The target was a DUF3795 domain-containing protein: MNKKSPIKPILIAYCGMNCAICFGYLRKKNKCPGCRSRKNISKPNSCYKCKIVVCSKRNTNGYKFCFSCGRHCLRLKQLDKRYRTKYNMSMLENLADIKRLGIKKFVKNEIKRWTCKKCGGTICVHKKYCYSCGK

The starting binder was a nanobody (VHH), numbered sequentially along its chain: QVQLVESGGGLVRTGGSLRLSCAASGSTFYPYRMKWYRQAPGLQREWIATIYIDGSTEYASSVEGRFTGSRENEETVYLYLNNLEPEDTAVYYCEVRLGGPYPRYWGQGTQVTVSS

Here is the predicted structure of the unmutated complex.
């Protein structure tokens, strides 16, 4: 019985963000479909026009993750800094882990990382407690 | 709150071995990643090993081949220190990163002293 975790490879964004732990994805209504979805409905405005999602170099070369680009663009650095400082989560760290471990092993680790030990719910990166049990 | 307890330090001769342990407790969230650092007198704290929750490991080049990390369970890891040299003398610290948006937590450290 492991159908409860929403964390899947398709929800790991090009930049290393885990969309499955984002409030926009976890909320009950108007759920964001994830950064890799071509459906823009319910994406926040800043995500709809994200320079990484629309990046021509990444799209033309078919890169599945930004670590294949060979450099860290300003948008990626800004996202990483914001998440590291506000949410103790790093896009650059995730990208390095994906490159070293591969996406399947990375996702298994992400499920453990973002599953509440007490109730089994998925922890939202934007909250300071488990969204499901309030702890 | 989260508590980290390192143990296993001591005095050994050059070429000797020790096993350090780090146990985490008091958290609603899994210790997703546990790391070992060391700090020699007068120097900056140096990363030496990472042990992931699935048991995979990563080492600094200065210790690769001599030190081996392993996990006993989701909350306890070991660091085996082999072929110790006087330059390995340091306080060894465990650092844990929990799931969720929590800061990193540090233990109090355990002293390793390698005599020449």

No experiments stand behind these structures or binding outcomes; all are predictions.

Mutant G100D, in the binder's CDR3, was flagged down for predicted affinity against the starting design, which served as the reference. A flexible glycine gave way to a negatively charged side chain, but neither binder could be placed reliably on the target, so no contact explained the drop.

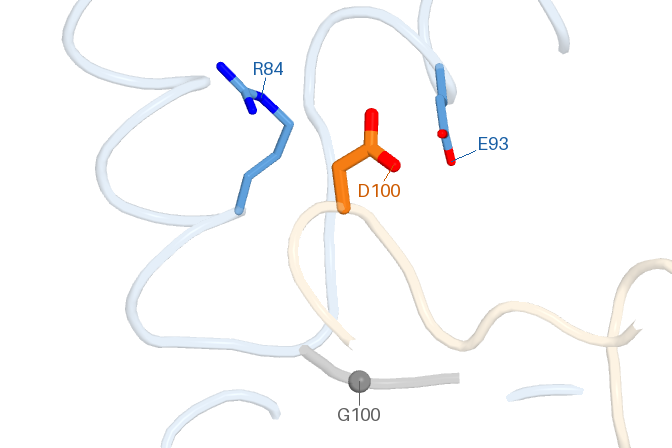
G100D with target Arg84 and Glu93, the old binder laid onto the new pose (old side chain gray, new one orange, target residues blue). Here and below, any dashes link polar atoms that lie close in one sampled model; the description keeps to bonds found in a majority of the models.

With Y30L in CDR1, predicted affinity decreased relative to the reference. Leucine kept a hydrophobic side chain but gave up the aromatic ring and hydroxyl. Both poses were uncertain, leaving the cause open.

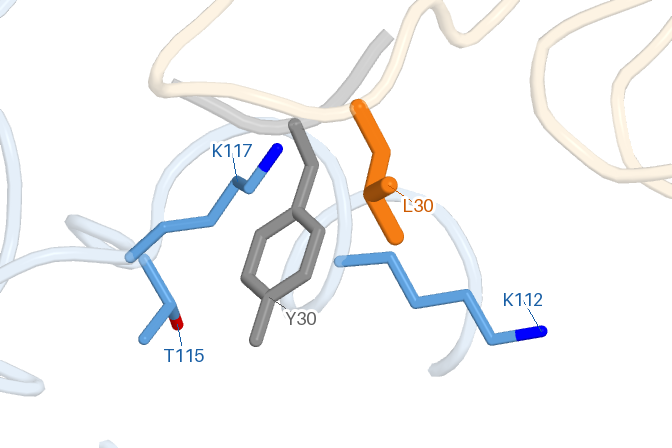
Y30L with target Lys112, Thr115 and Lys117.

In CDR2, T57S left predicted binding about the same. Serine preserved the hydroxyl and removed only a methyl group. The binder still lacked a dependable pose, and Thr57 stayed.

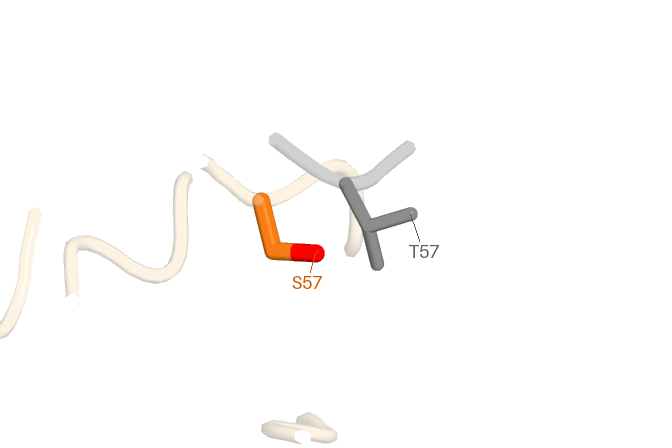
T57S, with no target residue near enough to draw.

Mutant G100L came out lower in predicted affinity. A hydrophobic side chain thus shared the fate of the acidic one at this CDR3 position, suggesting that charge alone was not the problem, though no reliable complex confirmed this.

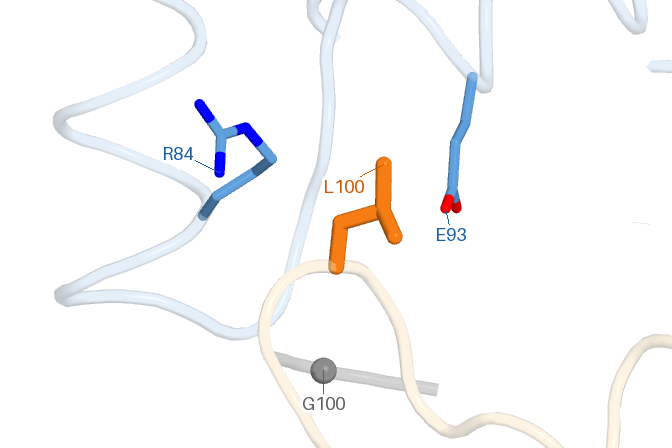
G100L with target Arg84 and Glu93, the old binder laid onto the new pose.

With E58S in CDR2, computed affinity roughly matched the reference. Exchanging a long acidic side chain for a small neutral one left the pose unresolved, and Glu58 was retained.

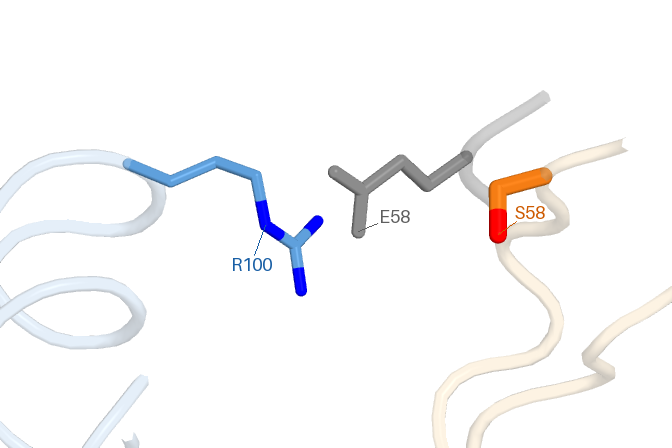
E58S with target Arg100.

In CDR1, Y30Q reduced predicted binding. Polar glutamine, like nonpolar leucine, failed to stand in for tyrosine. This hinted that the ring mattered, although there were no trustworthy contacts to compare.

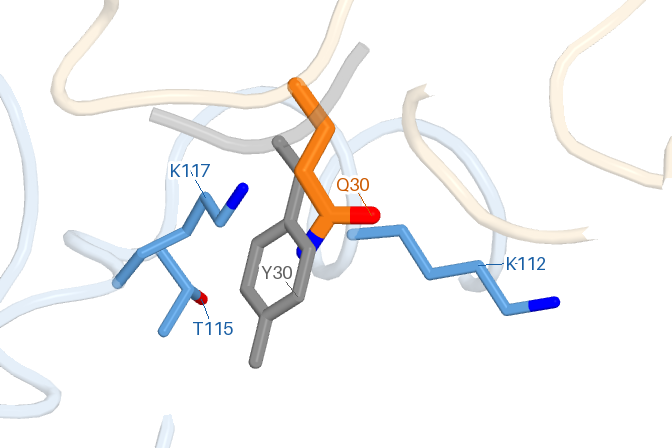
Y30Q with target Lys112, Thr115 and Lys117.

Mutant G100I was marked down for predicted affinity. Isoleucine branches next to the backbone and restricts its shape, so it may have stiffened CDR3 unfavorably. The binder's placement remained uncertain.

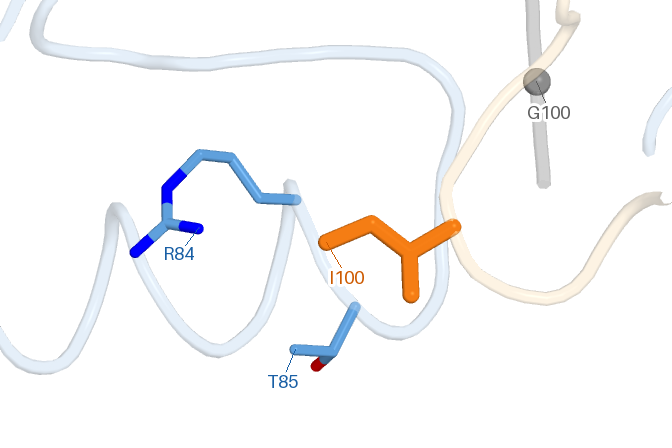
G100I with target Arg84 and Thr85, the old binder laid onto the new pose.

With R97H, also in CDR3, expected affinity fell below that of the reference. Histidine is shorter than arginine and mostly uncharged, so lost reach or charge may have been responsible. Neither model was firm enough to identify a partner on the target.

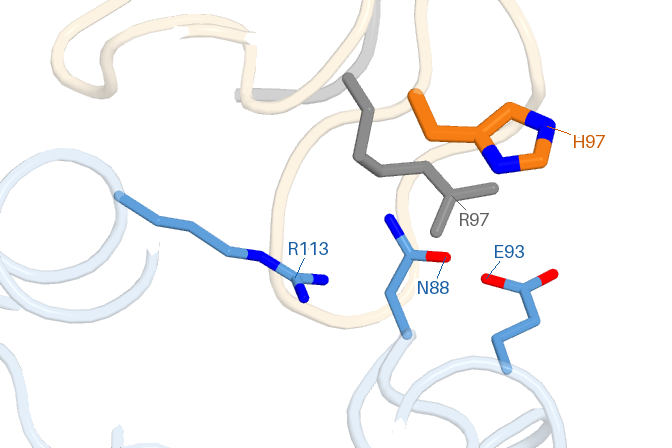
R97H with target Asn88, Glu93 and Arg113.

In CDR1, T28I made little difference to predicted binding. Unlike the reference, however, this mutant had a well-defined pose: Ile28 formed a backbone-to-backbone hydrogen bond with target Lys117 and rested against target Ile123, Tyr129 and Cys130. Those neighbors suited a hydrophobic side chain, but plausible contacts brought no clear gain, and Thr28 stayed.

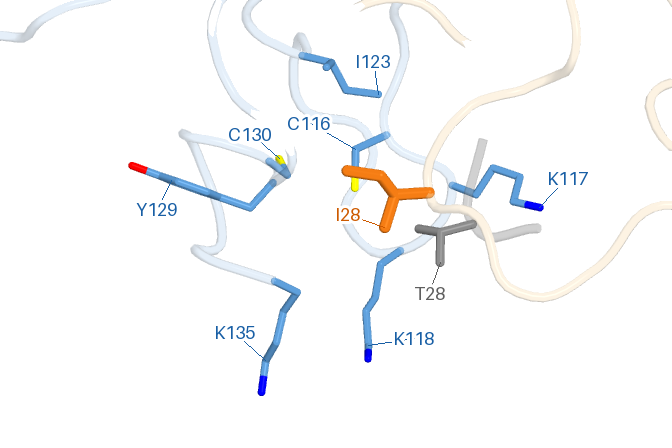
T28I with target residues including Lys117, Ile123, Tyr129 and Cys130.

Mutant D54R, in CDR2, was flagged down for computed affinity. The mutation reversed the charge and lengthened the side chain, and without a credible pose for either binder the two effects could not be separated.

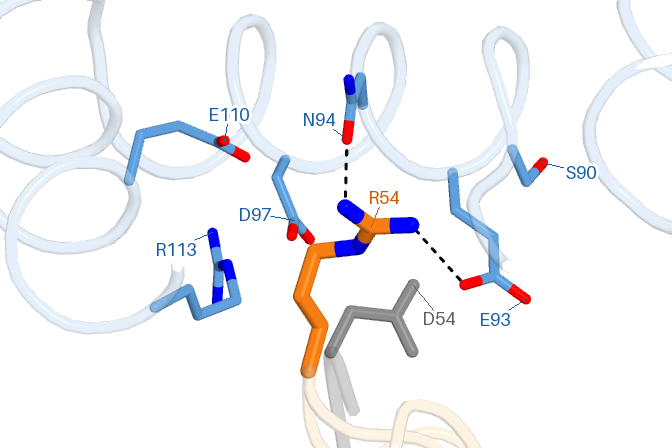
D54R with target residues including Glu93, Asp97, Glu110 and Arg113, the old binder laid onto the new pose.

With T28F, predicted affinity decreased relative to the reference, and no settled pose emerged. Threonine and the tolerated isoleucine are both branched near the backbone, so this CDR1 position may have accommodated that shape better than a bulky ring.

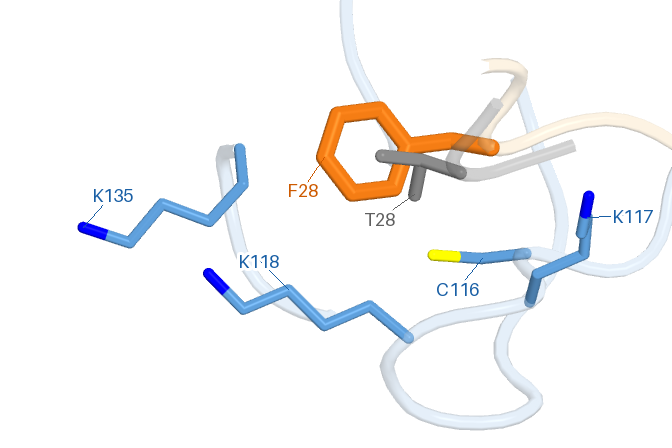
T28F with target Cys116, Lys117, Lys118 and Lys135.

In CDR2, I53D weakened predicted binding. Aspartate is costly to bury and offers less nonpolar surface than isoleucine, which was a possible cause, though neither binder was placed well enough to tell.

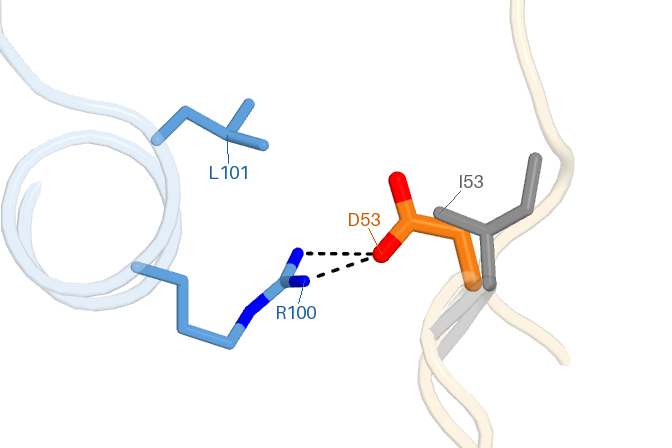
I53D with target Arg100 and Leu101, the old binder laid onto the new pose.

Mutant G100N registered a drop in predicted affinity, again without a reliable pose. Acidic, hydrophobic and neutral polar replacements had all fared worse than glycine. The simplest inference was that CDR3 needed glycine's small size or backbone freedom here.

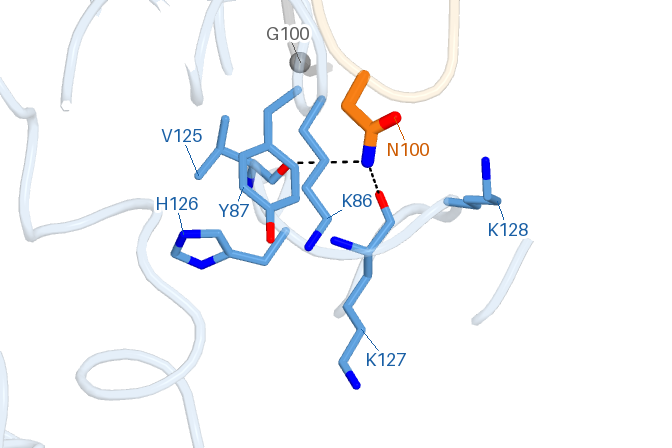
G100N with target residues including Tyr87, His126 and Lys128, the old binder laid onto the new pose.

With Y32W in CDR1, predicted affinity increased relative to the reference. Where the starting binder's placement had been uncertain, the mutant adopted a defined pose, with Trp32 lying against Arg113 on a target helix. Tryptophan's broad, electron-rich ring system is a good partner for arginine, and its extra surface may have helped seat the binder. This mutant became the reference.

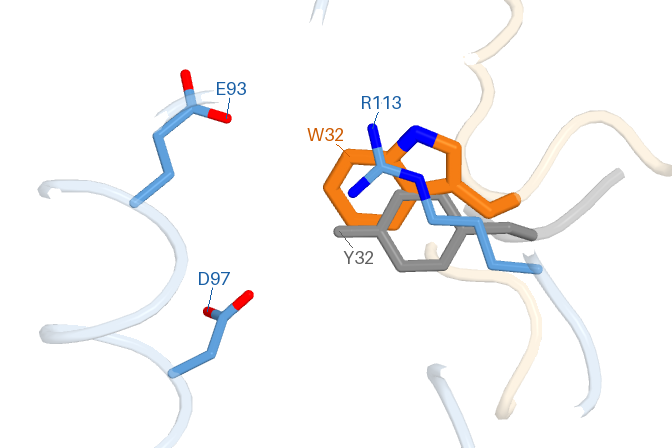
Y32W with target Glu93, Asp97 and Arg113.

In this Trp32 binder, Y52W reduced predicted binding. Tyr52, in CDR2, had made no consistent contact with the target, yet with tryptophan the whole pose became unreliable. The loss of a direct Tyr52 contact therefore could not explain the result; the larger ring may have crowded its surroundings. Tyr52 was kept.

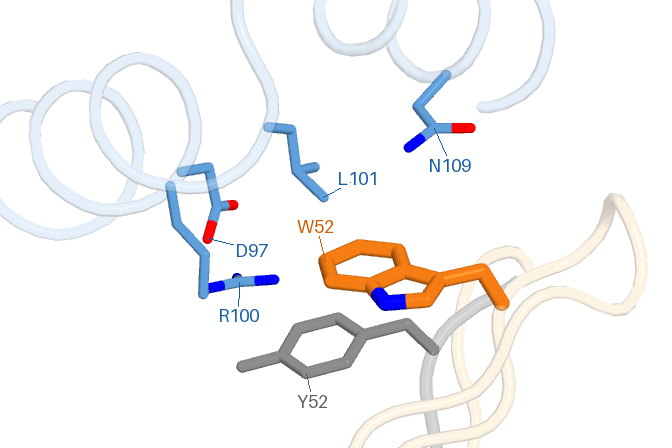
Y52W with target Asp97, Arg100, Leu101 and Asn109.

Mutant E58V was flagged sharply up for predicted affinity. Glu58 had lacked a stable partner on the target, whereas Val58 packed against Arg100 in a target helix, and the binder shifted its pose. Binder Tyr30 now lay against target Lys112, and binder Tyr52 gained both packing and a hydrogen bond with target Asp97. In exchange, binder Ser27 lost its backbone hydrogen bond to target Lys117, and binder Phe29 left target Tyr129 and Cys130.

Serine had removed the same negative charge without benefit, albeit before Trp32 was present. That suggested the gain came from valine's nonpolar surface, which can meet the hydrocarbon stem of an arginine, together with the rearranged interface. The reference now carried Y32W and E58V.

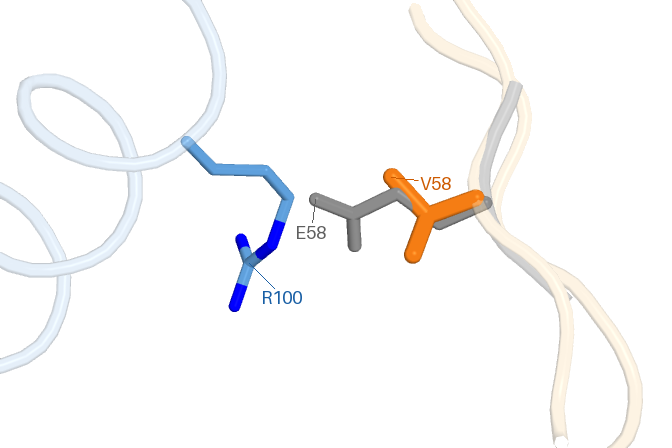
E58V with target Arg100, the old binder laid onto the new pose.

With P101Q in CDR3, computed affinity fell far below that of the reference. Pro101 had made a backbone hydrogen bond to target Asn88 and leaned on target Lys128, while the glutamine mutant could no longer be placed with confidence. Proline's rigid ring probably held the loop in a shape that supported both contacts. Pro101 stayed.

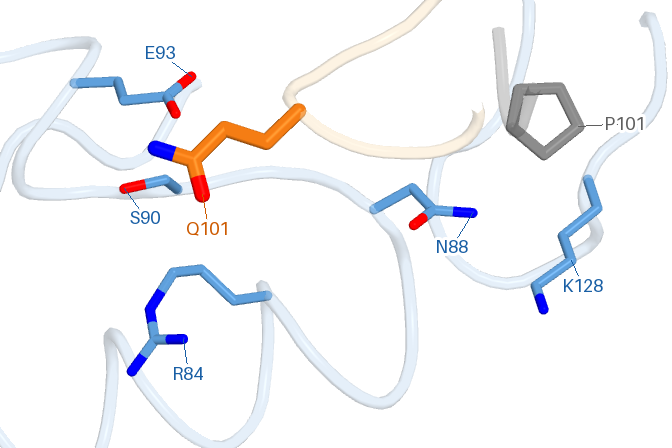
P101Q with target residues including Asn88, Glu93 and Lys128, the mutant laid onto the earlier design's pose.

In CDR2, V58Y boosted predicted binding. Tyr58 preserved the packing against target Arg100 that valine had provided and added a hydrogen bond to the same residue. Glutamate and serine had offered polar groups with little packing surface, and valine packing alone, so tyrosine plausibly gained by combining the two. This mutant became the reference.

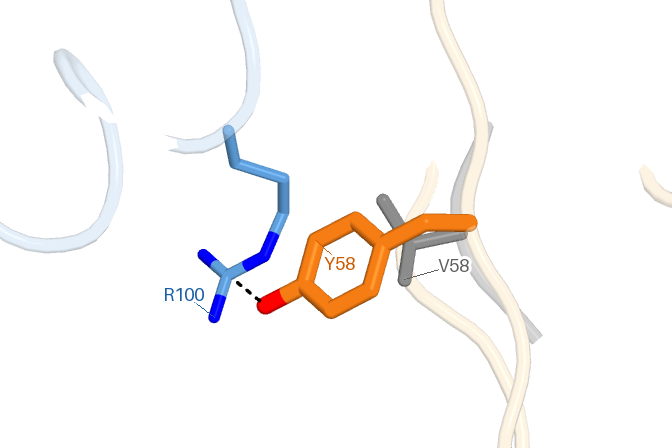
V58Y with target Arg100.

The best design overall carried Y32W and E58Y, had a confidently modelled interface, and was predicted to bind far better than the start: QVQLVESGGGLVRTGGSLRLSCAASGSTFYPWRMKWYRQAPGLQREWIATIYIDGSTYYASSVEGRFTGSRENEETVYLYLNNLEPEDTAVYYCEVRLGGPYPRYWGQGTQVTVSS

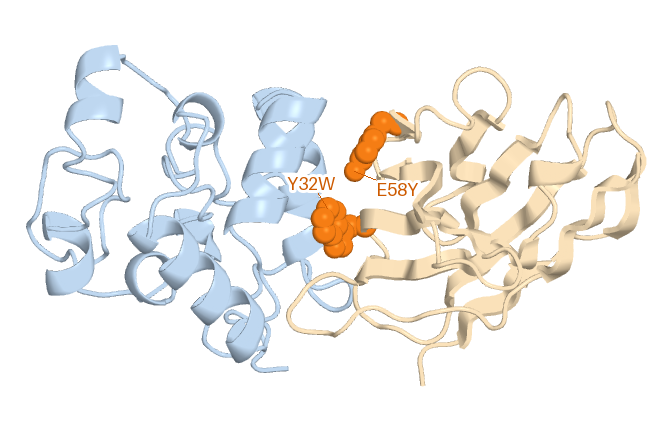
The whole final complex, with the target pale blue, the binder pale orange and the side chains that differ from the start as orange spheres.

Against this target, the predictions favored aromatic side chains placed against two arginines in its helices: tryptophan at binder position 32 for target Arg113, and tyrosine at binder position 58 for target Arg100. At position 58, a side chain able to pack appeared to matter most, with a hydrogen bond as a further benefit.

They also favored keeping the residues that completed the final interface. In CDR2, Tyr52 hydrogen-bonded to target Asp97 and packed against it and target Leu101 and Asn109. Hydrophobic Ile53 lay against target Asn109 and Lys112, and short, acidic Asp54 hydrogen-bonded to target Asn109. In CDR1, aromatic Tyr30 covered target Lys112, Thr115 and Lys117, Phe29 met target Ile123, and Thr28 paired its backbone with that of target Lys117. In CDR3, long, positive Arg97 formed a salt bridge with target Glu93 and a hydrogen bond to the backbone of target Asn88, despite the like charge of target Arg113 nearby. Binder Gly100 bonded backbone to backbone with target Arg113, and rigid Pro101 engaged target Asn88 and Lys128. Binder Arg33 and the framework residues Glu74 and Glu75 formed salt bridges with target Glu93, Lys112 and Lys117, respectively, although no mutant tested them.

The predictions argued most strongly against exchanging the binder's Pro101 for glutamine, and most consistently against adding a side chain at its Gly100. They also disfavored bulkier residues such as phenylalanine at binder position 28 or tryptophan at 52, loss of the ring at 30, aspartate at 53, arginine at 54 and histidine at 97. Most of those mutations were tried before the reference had a defined pose, so the final contacts offered plausible reasons for their effects rather than proof.